# Fitting a nanobody to a helical face of a HEPN domain

How do you hold a surface that is greasy in some places and charged in others? Our site, on an Apea-like HEPN domain-containing protein from Xanthomonadaceae, is mostly helical. It mixes aromatic and aliphatic side chains with amides, acids and bases, so a binder must cover nonpolar surface while giving polar groups partners to replace the water they lose.

Here is the target: MNVEHHTALKLLMAFSRIEFALKQIPEFVNGAVGNTPDTQWSAFYVHVRWNIQSQLNQEDKDLLLGTGPNDPPPMKMQVSAQHRIEFVDAPLGNGPEGDRLIDAARRVRNNLVHGGKEHARQQRYPGHDDRLARAAINVMFLAMASHPEVSQLAFYD

And here is our starting nanobody: QVQLVESGGGLVQAGGSLRLSCAASRRTFNILSTAWFRQAPGKEREFVAKIRFLRNITTYGDSVKGRFTISRDNAEYLVYLQMDSLKPEDTAVYYCAARVVGITADEDLVKEYWGQGTQVTVSS

Predicted structure:
Amino acid sequence: MNVEHHTALKLLMAFSRIEFALKQIPEFVNGAVGNTPDTQWSAFYVHVRWNIQSQLNQEDKDLLLGTGPNDPPPMKMQVSAQHRIEFVDAPLGNGPEGDRLIDAARRVRNNLVHGGKEHARQQRYPGHDDRLARAAINVMFLAMASHPEVSQLAFYD
Amino acid sequence: QVQLVESGGGLVQAGGSLRLSCAASRRTFNILSTAWFRQAPGKEREFVAKIRFLRNITTYGDSVKGRFTISRDNAEYLVYLQMDSLKPEDTAVYYCAARVVGITADEDLVKEYWGQGTQVTVSS
């Protein structure tokens, strides 16, 4: 992904803060006592999906869901049959639009963090990756705005 | 955008009481904390009280501790400063300020907003 440094940092910080907060709430954390905790995103989706769906602007939805004519959704990073990393065009599923928007935002973050560039044969128009990153930030801000405890824990004052 | 409006200021005699209110815009879902500051003529702005919305944890400046109480009404997005046992030294413009989570990629993750202030005058 080719994302402006300020935007990339903000995306990573937003996800870092929200995941830190989620892991402090028993409903949103997985893990046995003594083990590394994992975030239960699906439980969190239940609380925030409708506000994200209703408040996110259409341009960001189109970018993240890939509903524009030249706007593919974020690719999925997965393990290939040869046990190597690959990036594929995979659907976001058939769940609520708010959940699919969060899933897309998480793909954008994962692709940035793991140095994933979409396959070299696919060209993107100028600024597409930066617009995806900004859309993902907007999703995370709306998610936090929809859950006072998460936002309070994310930004200890 | 968050707009903060203070109210409840006025003239009161020493030993009296006032209650200030800070109203936030109804579009704000995610206030982290609200604080009161005051500024007397020729002096620097002084911290008065703060309430953190998570568990309503309160903090007070030394000069007002025991006399002032900060509280909030969750349903109305209102924060109050109850000022009892007022002294002439409490005369100042009182400002509310809020720390709020940003709502778009164009904003900082946390932003600080200030009201216009309300005058409190304590006569002897």

All the structures and binding effects we discuss are computed, and none is measured. Numbering runs sequentially along each chain, without an antibody scheme. Every step edits the binder and is compared with the baseline, the best design so far.

## 1. L54N

We begin with L54N, and the predicted verdict is detrimental. In CDR2, the binder's Leu54 rests against target Gln152 and Leu153, with a backbone hydrogen bond to Gln152. Asparagine touches Glu149 and Gln152 instead. It gives up both the bond and the leucine contact, which probably explains the setback.

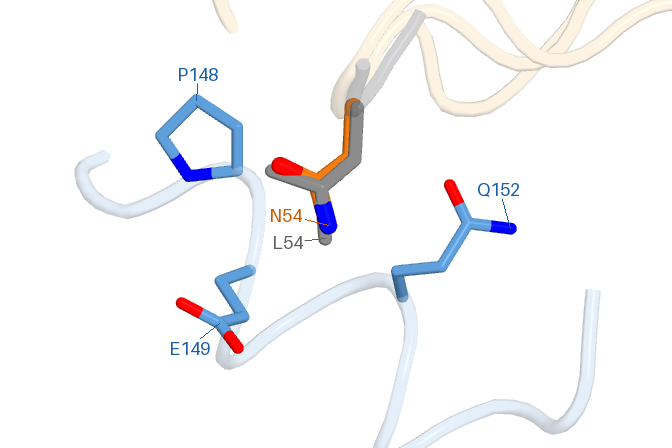
L54N near target Pro148, Glu149 and Gln152, with the old binder laid onto the new pose, the old side chain gray, the new one orange and target residues blue. In every panel, a dashed line is a polar contact in that particular model; the text goes by what most predictions agree on, which may be fewer bonds.

## 2. L32G, V101I and T104V

This trio is predicted to be strongly destabilizing for binding. Beforehand, binder Leu32 in CDR1 and Val101 in CDR3 both touch target Phe155, while Thr104 grazes Asn138 and Phe141. Afterward, the model cannot place the binder reliably. Stripping a leucine from beside an aromatic ring could be costly, but we cannot separate the edits.

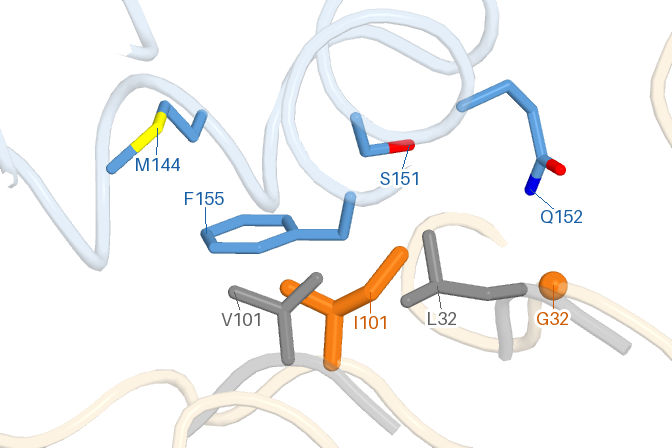
V101I and L32G, with target Met144, Ser151, Gln152 and Phe155.

## 3. L32I and F53E

Together, L32I and F53E destabilize the modelled complex. The binder's Ile32 keeps target Phe155 but loses Gln152, perhaps because isoleucine branches closer to the backbone. Position 53 only skims Gln152 with either side chain. Small gains elsewhere, including binder Leu109 reaching target Met13, do not compensate.

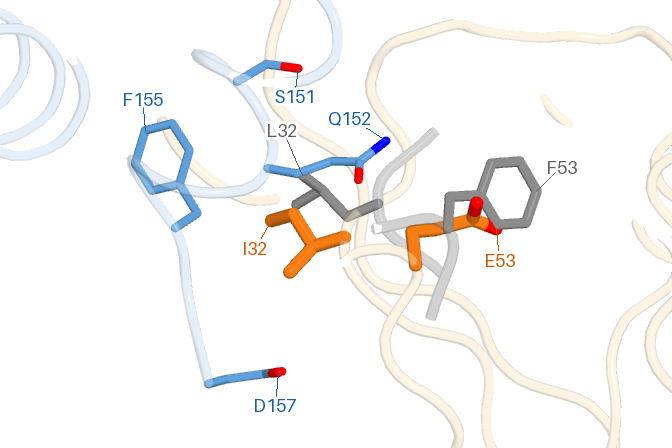
L32I and F53E, with target Ser151, Gln152, Phe155 and Asp157.

## 4. S33R and L54E

This variant is expected to bind less tightly than the baseline. Binder Arg33 forms a salt bridge with target Asp157, which serine hardly reached. But Glu54 sits by target Pro148 and Glu149, putting acid beside acid. The backbone bonds from binder positions 31 and 54 to Gln152 also disappear. Repulsion and lost bonds plausibly outweigh the new bridge.

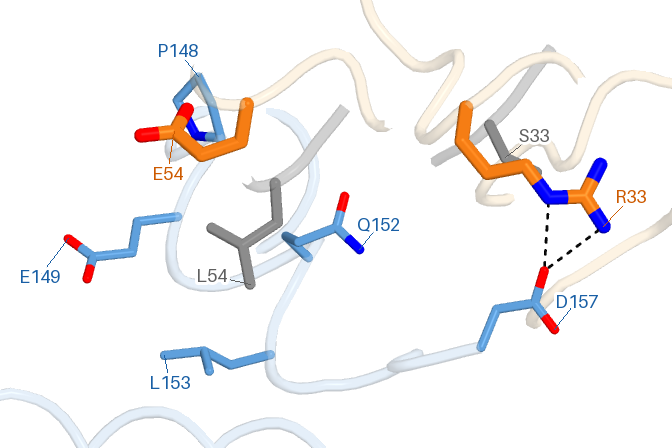
L54E and S33R, with target Pro148, Glu149, Gln152, Leu153 and Asp157.

## 5. A105V

Predicted affinity after A105V stands below the baseline's. The binder's Ala105, in CDR3, hydrogen-bonds through its backbone to target Lys10 and Asn138 and lies against Arg134 and Ile137. Valine keeps all this and adds packing against Asn138. The contacts don't explain the loss, though a branched side chain may crowd this spot.

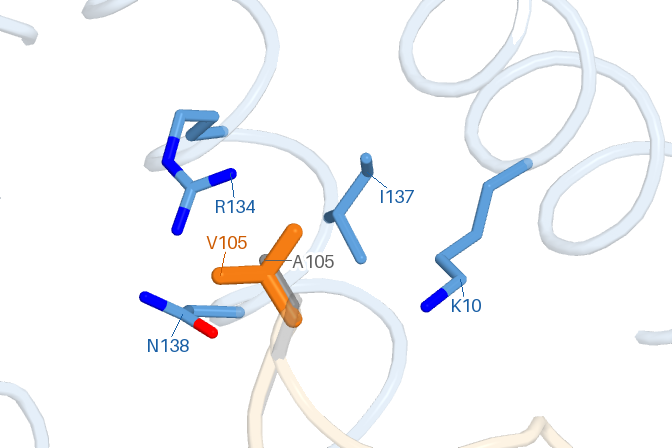
A105V, with target Lys10, Arg134, Ile137 and Asn138.

## 6. V101S and D108M

For V101S with D108M, the calculation's verdict is detrimental. Serine replaces the binder's nonpolar contact with target Phe155, and methionine replaces an aspartate that just brushes Phe141. The resulting pose is too uncertain to read, and either edit could be responsible.

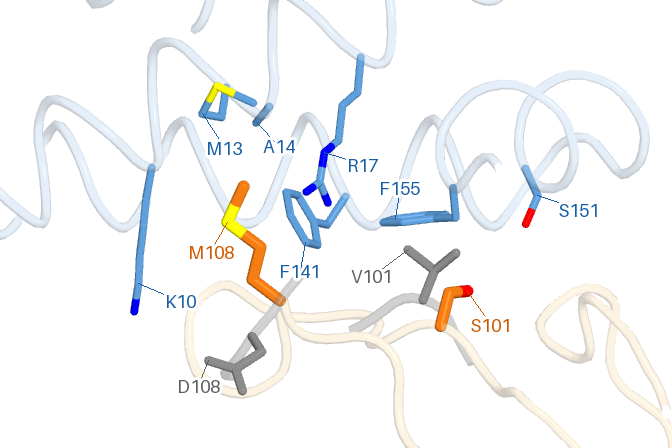
V101S and D108M, with target residues including Lys10, Met13, Phe141 and Phe155.

## 7. D108Y

D108Y alone is predicted to be destabilizing for binding, and it yields no trustworthy pose. The binder's Asp108 hardly meets target Phe141, so lost contacts explain little. Perhaps aspartate helps shape CDR3, or the ring is too bulky.

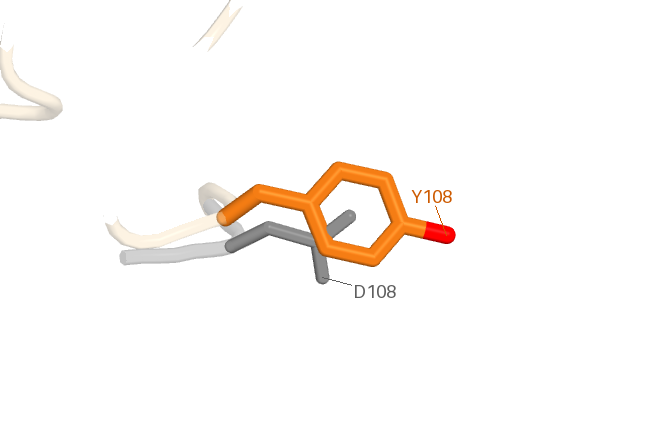
D108Y, with no target residue close enough to be drawn.

## 8. K50R, F53E and L54N

These CDR2 edits stabilize the modelled complex, and all three enter the baseline. Binder Glu53 now reaches target Pro148. Asn54 lies along Pro148, Glu149 and Gln152 and hydrogen-bonds to Gln152, a natural pairing of amides. There are costs: Arg50 lacks the salt bridge that lysine made with target Asp157, and binder Ile31 loses its backbone bond to Gln152.

Remember that L54N lost on its own, and F53E lost alongside L32I. The combination seems to seat the loop differently, and no single edit earns the credit.

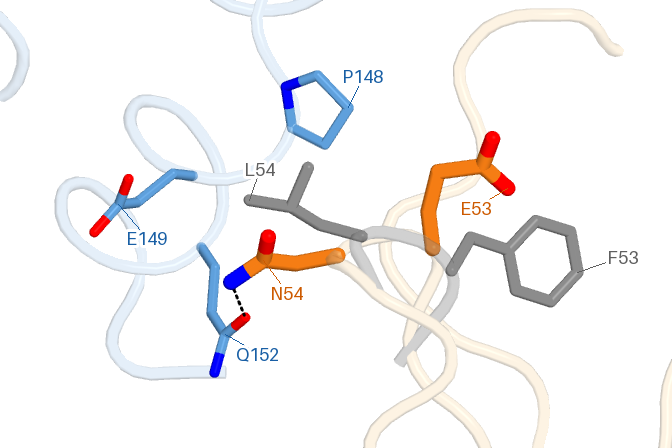
L54N and F53E, with target Pro148, Glu149 and Gln152 and the old binder laid onto the new pose.

## 9. L32D, I57M and R99L

This variant is expected to bind far less tightly than the baseline, and its pose is unresolved. Binder Leu32 was touching target Ser151, Phe155 and Asp157, Arg99 was salt-bridged to Asp157, and Ile57 only grazed Gln152. Adding an acid near Asp157 while removing a positive partner is a likely source of trouble.

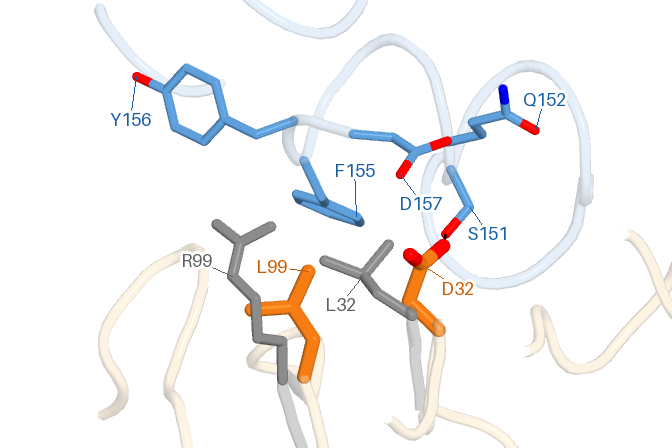
L32D and R99L, with target Ser151, Gln152, Phe155, Tyr156 and Asp157.

## 10. N54L, A105V and L109F

After these edits, computed affinity falls below the baseline's. Binder Leu54 recovers its original contacts, but Glu53 leaves target Pro148. Phe109 keeps target Phe141 and Phe155 and trades Arg17 for Lys10, Met13 and Ala14. Val105 behaves as before, and since it already lost alone, we cannot judge the phenylalanine separately.

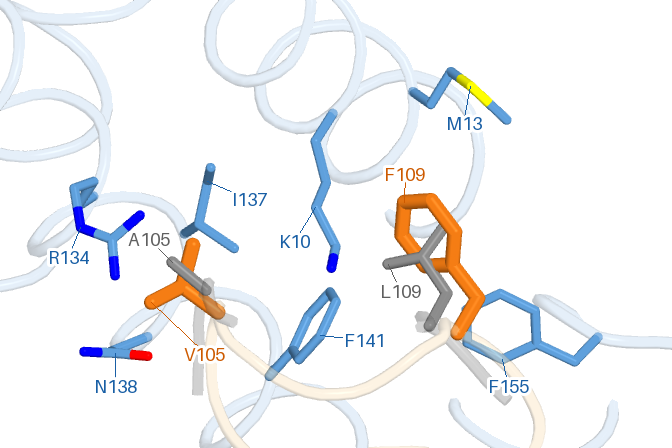
A105V and L109F, with target residues including Lys10, Met13, Asn138, Phe141 and Phe155.

## 11. D106S

D106S comes out as detrimental in the prediction. The binder's Asp106 has no persistent contact in this baseline, and serine merely brushes target Lys10, so the contacts say little. In the starting design, however, Asp106 paired with target Arg134, which suggests its charge is useful here.

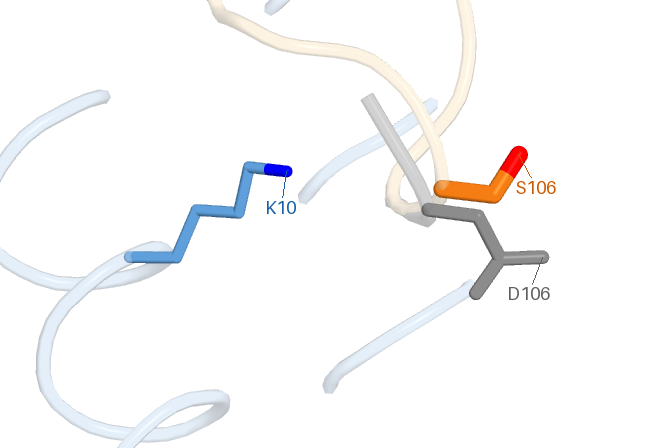
D106S, with target Lys10.

## 12. N54L, G102S and A105V

This set is predicted to be severely destabilizing for binding, with no dependable pose. It removes the binder's Asn54 amide beside target Gln152, enlarges Ala105, and adds a hydroxyl where Gly102 skims target Phe141. Serine may suit that aromatic neighbor poorly, but its effect is not isolated.

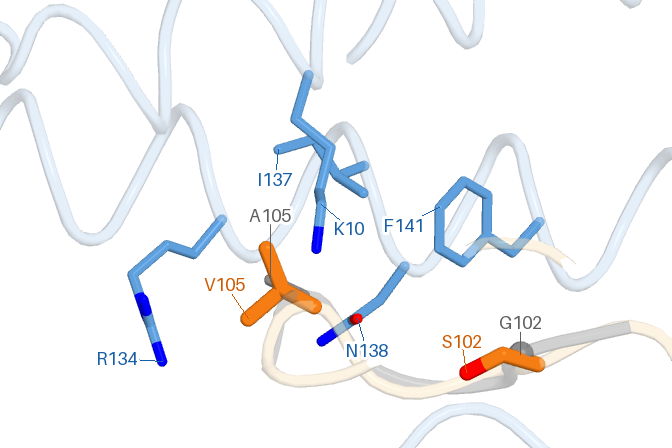
A105V and G102S, with target Lys10, Arg134, Ile137, Asn138 and Phe141.

## 13. L32S and S33K

This pair greatly destabilizes the modelled complex, leaving the binder's position uncertain. In the baseline, binder Leu32 covers target Phe155 and Ser33 hydrogen-bonds to Asp157. Lysine could complement that acid in principle, but we again lose the leucine. Every variant replacing it has done worse, though always with other edits present.

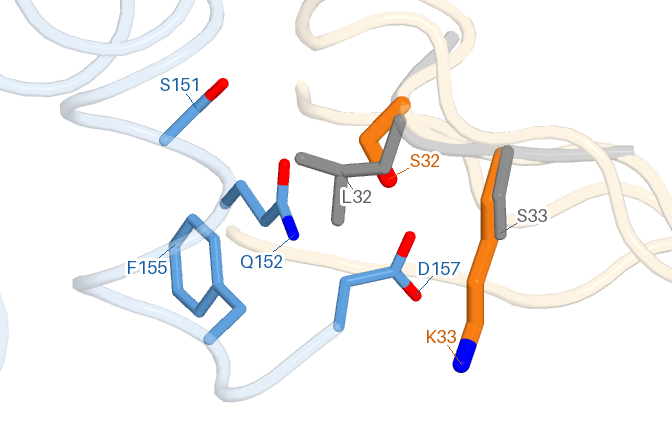
L32S and S33K, with target Ser151, Gln152, Phe155 and Asp157 and the variant laid onto the earlier design's pose.

## 14. G102P

The G102P variant is expected to bind more tightly, and it becomes the baseline. Where the binder's glycine scarcely reached target Phe141, proline presses against both Phe141 and Phe155. Its ring supplies nonpolar surface and may stiffen CDR3. Binder Asp108 also gains a salt bridge to target Lys10, although Glu107 loses its backbone bond there and Leu32 slips off Phe155.

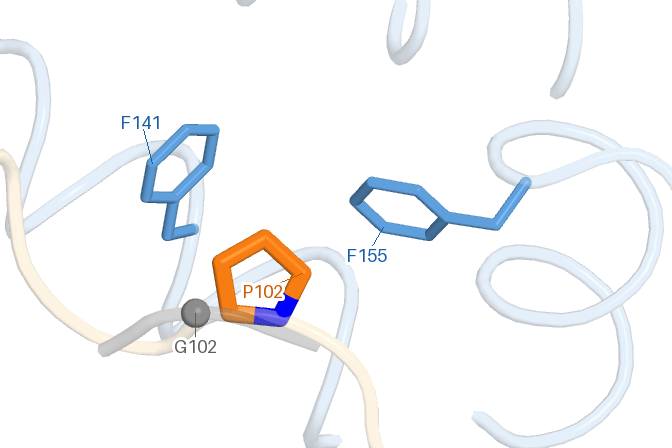
G102P, with target Phe141 and Phe155.

## 15. N54L and D108E

Predicted affinity with N54L and D108E stands below the baseline's. Binder Leu54 keeps the same neighbors but loses the hydrogen bond to target Gln152. Glu108 keeps the charge yet drops the bridge to target Lys10. Binder Glu107 regains its bond to Lys10, while Arg52 loses its bond to the Asp157 backbone. The net loss of polar pairing probably accounts for the decline.

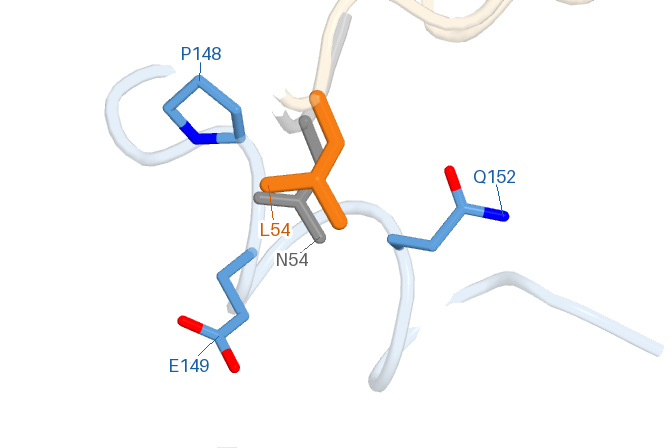
N54L, with target Pro148, Glu149 and Gln152.

## 16. P102G and L109M

For P102G with L109M, the predicted verdict is beneficial, and we keep both. Returning to glycine surrenders proline's aromatic contacts, and the binder's Asp108 bridge disappears. But where Leu109 had no lasting contact, Met109 nestles among target Met13, Ala14, Phe141 and Phe155. Binder Leu32 returns to Phe155, and Arg50 bridges to Asp157. Flexible methionine may fill this hydrophobic patch especially well, although we never see that edit alone.

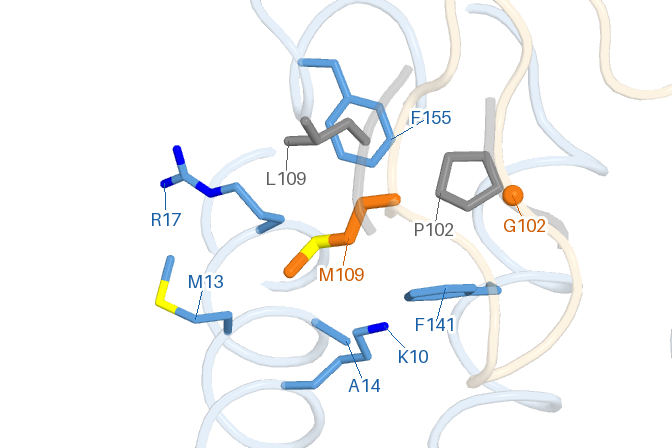
L109M and P102G, with target Lys10, Met13, Ala14, Arg17, Phe141 and Phe155.

## What this target wants

The best design overall comes from step 16 and carries K50R, F53E, L54N and L109M. It is predicted to bind far better than the start, with a confidently modelled interface.

Here is its sequence: QVQLVESGGGLVQAGGSLRLSCAASRRTFNILSTAWFRQAPGKEREFVARIRENRNITTYGDSVKGRFTISRDNAEYLVYLQMDSLKPEDTAVYYCAARVVGITADEDMVKEYWGQGTQVTVSS

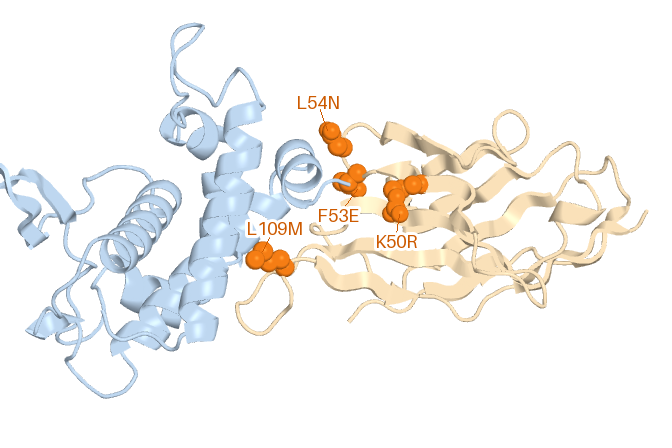
The whole final complex, with the target pale blue, the binder pale orange and side chains that differ from the start as orange spheres.

The predictions favor a nonpolar center. Binder Leu32, Val101, Met109 and Val110 surround target Phe155, with Met109 also reaching Met13, Ala14 and Phe141. Binder Phe29 and Ile103 cover target Leu142.

Around that center, they favor matched polar groups. Target Asp157 takes salt bridges from binder Arg50, Arg52 and Arg99 and a hydrogen bond from Ser33. Binder Asn54 pairs with target Gln152, an advantage seen only alongside Arg50 and Glu53. In CDR3, binder Asp106 faces target Arg134, while a small Ala105 holds Lys10 and Asn138 through its backbone.

On the binder, the predictions argue against valine at 105 and against replacing Asp106 or Asp108. More tentatively, because these edits came with others, they disfavor an acid at 54, beside target Glu149, and small or polar replacements for the hydrophobic side chains around target Phe155.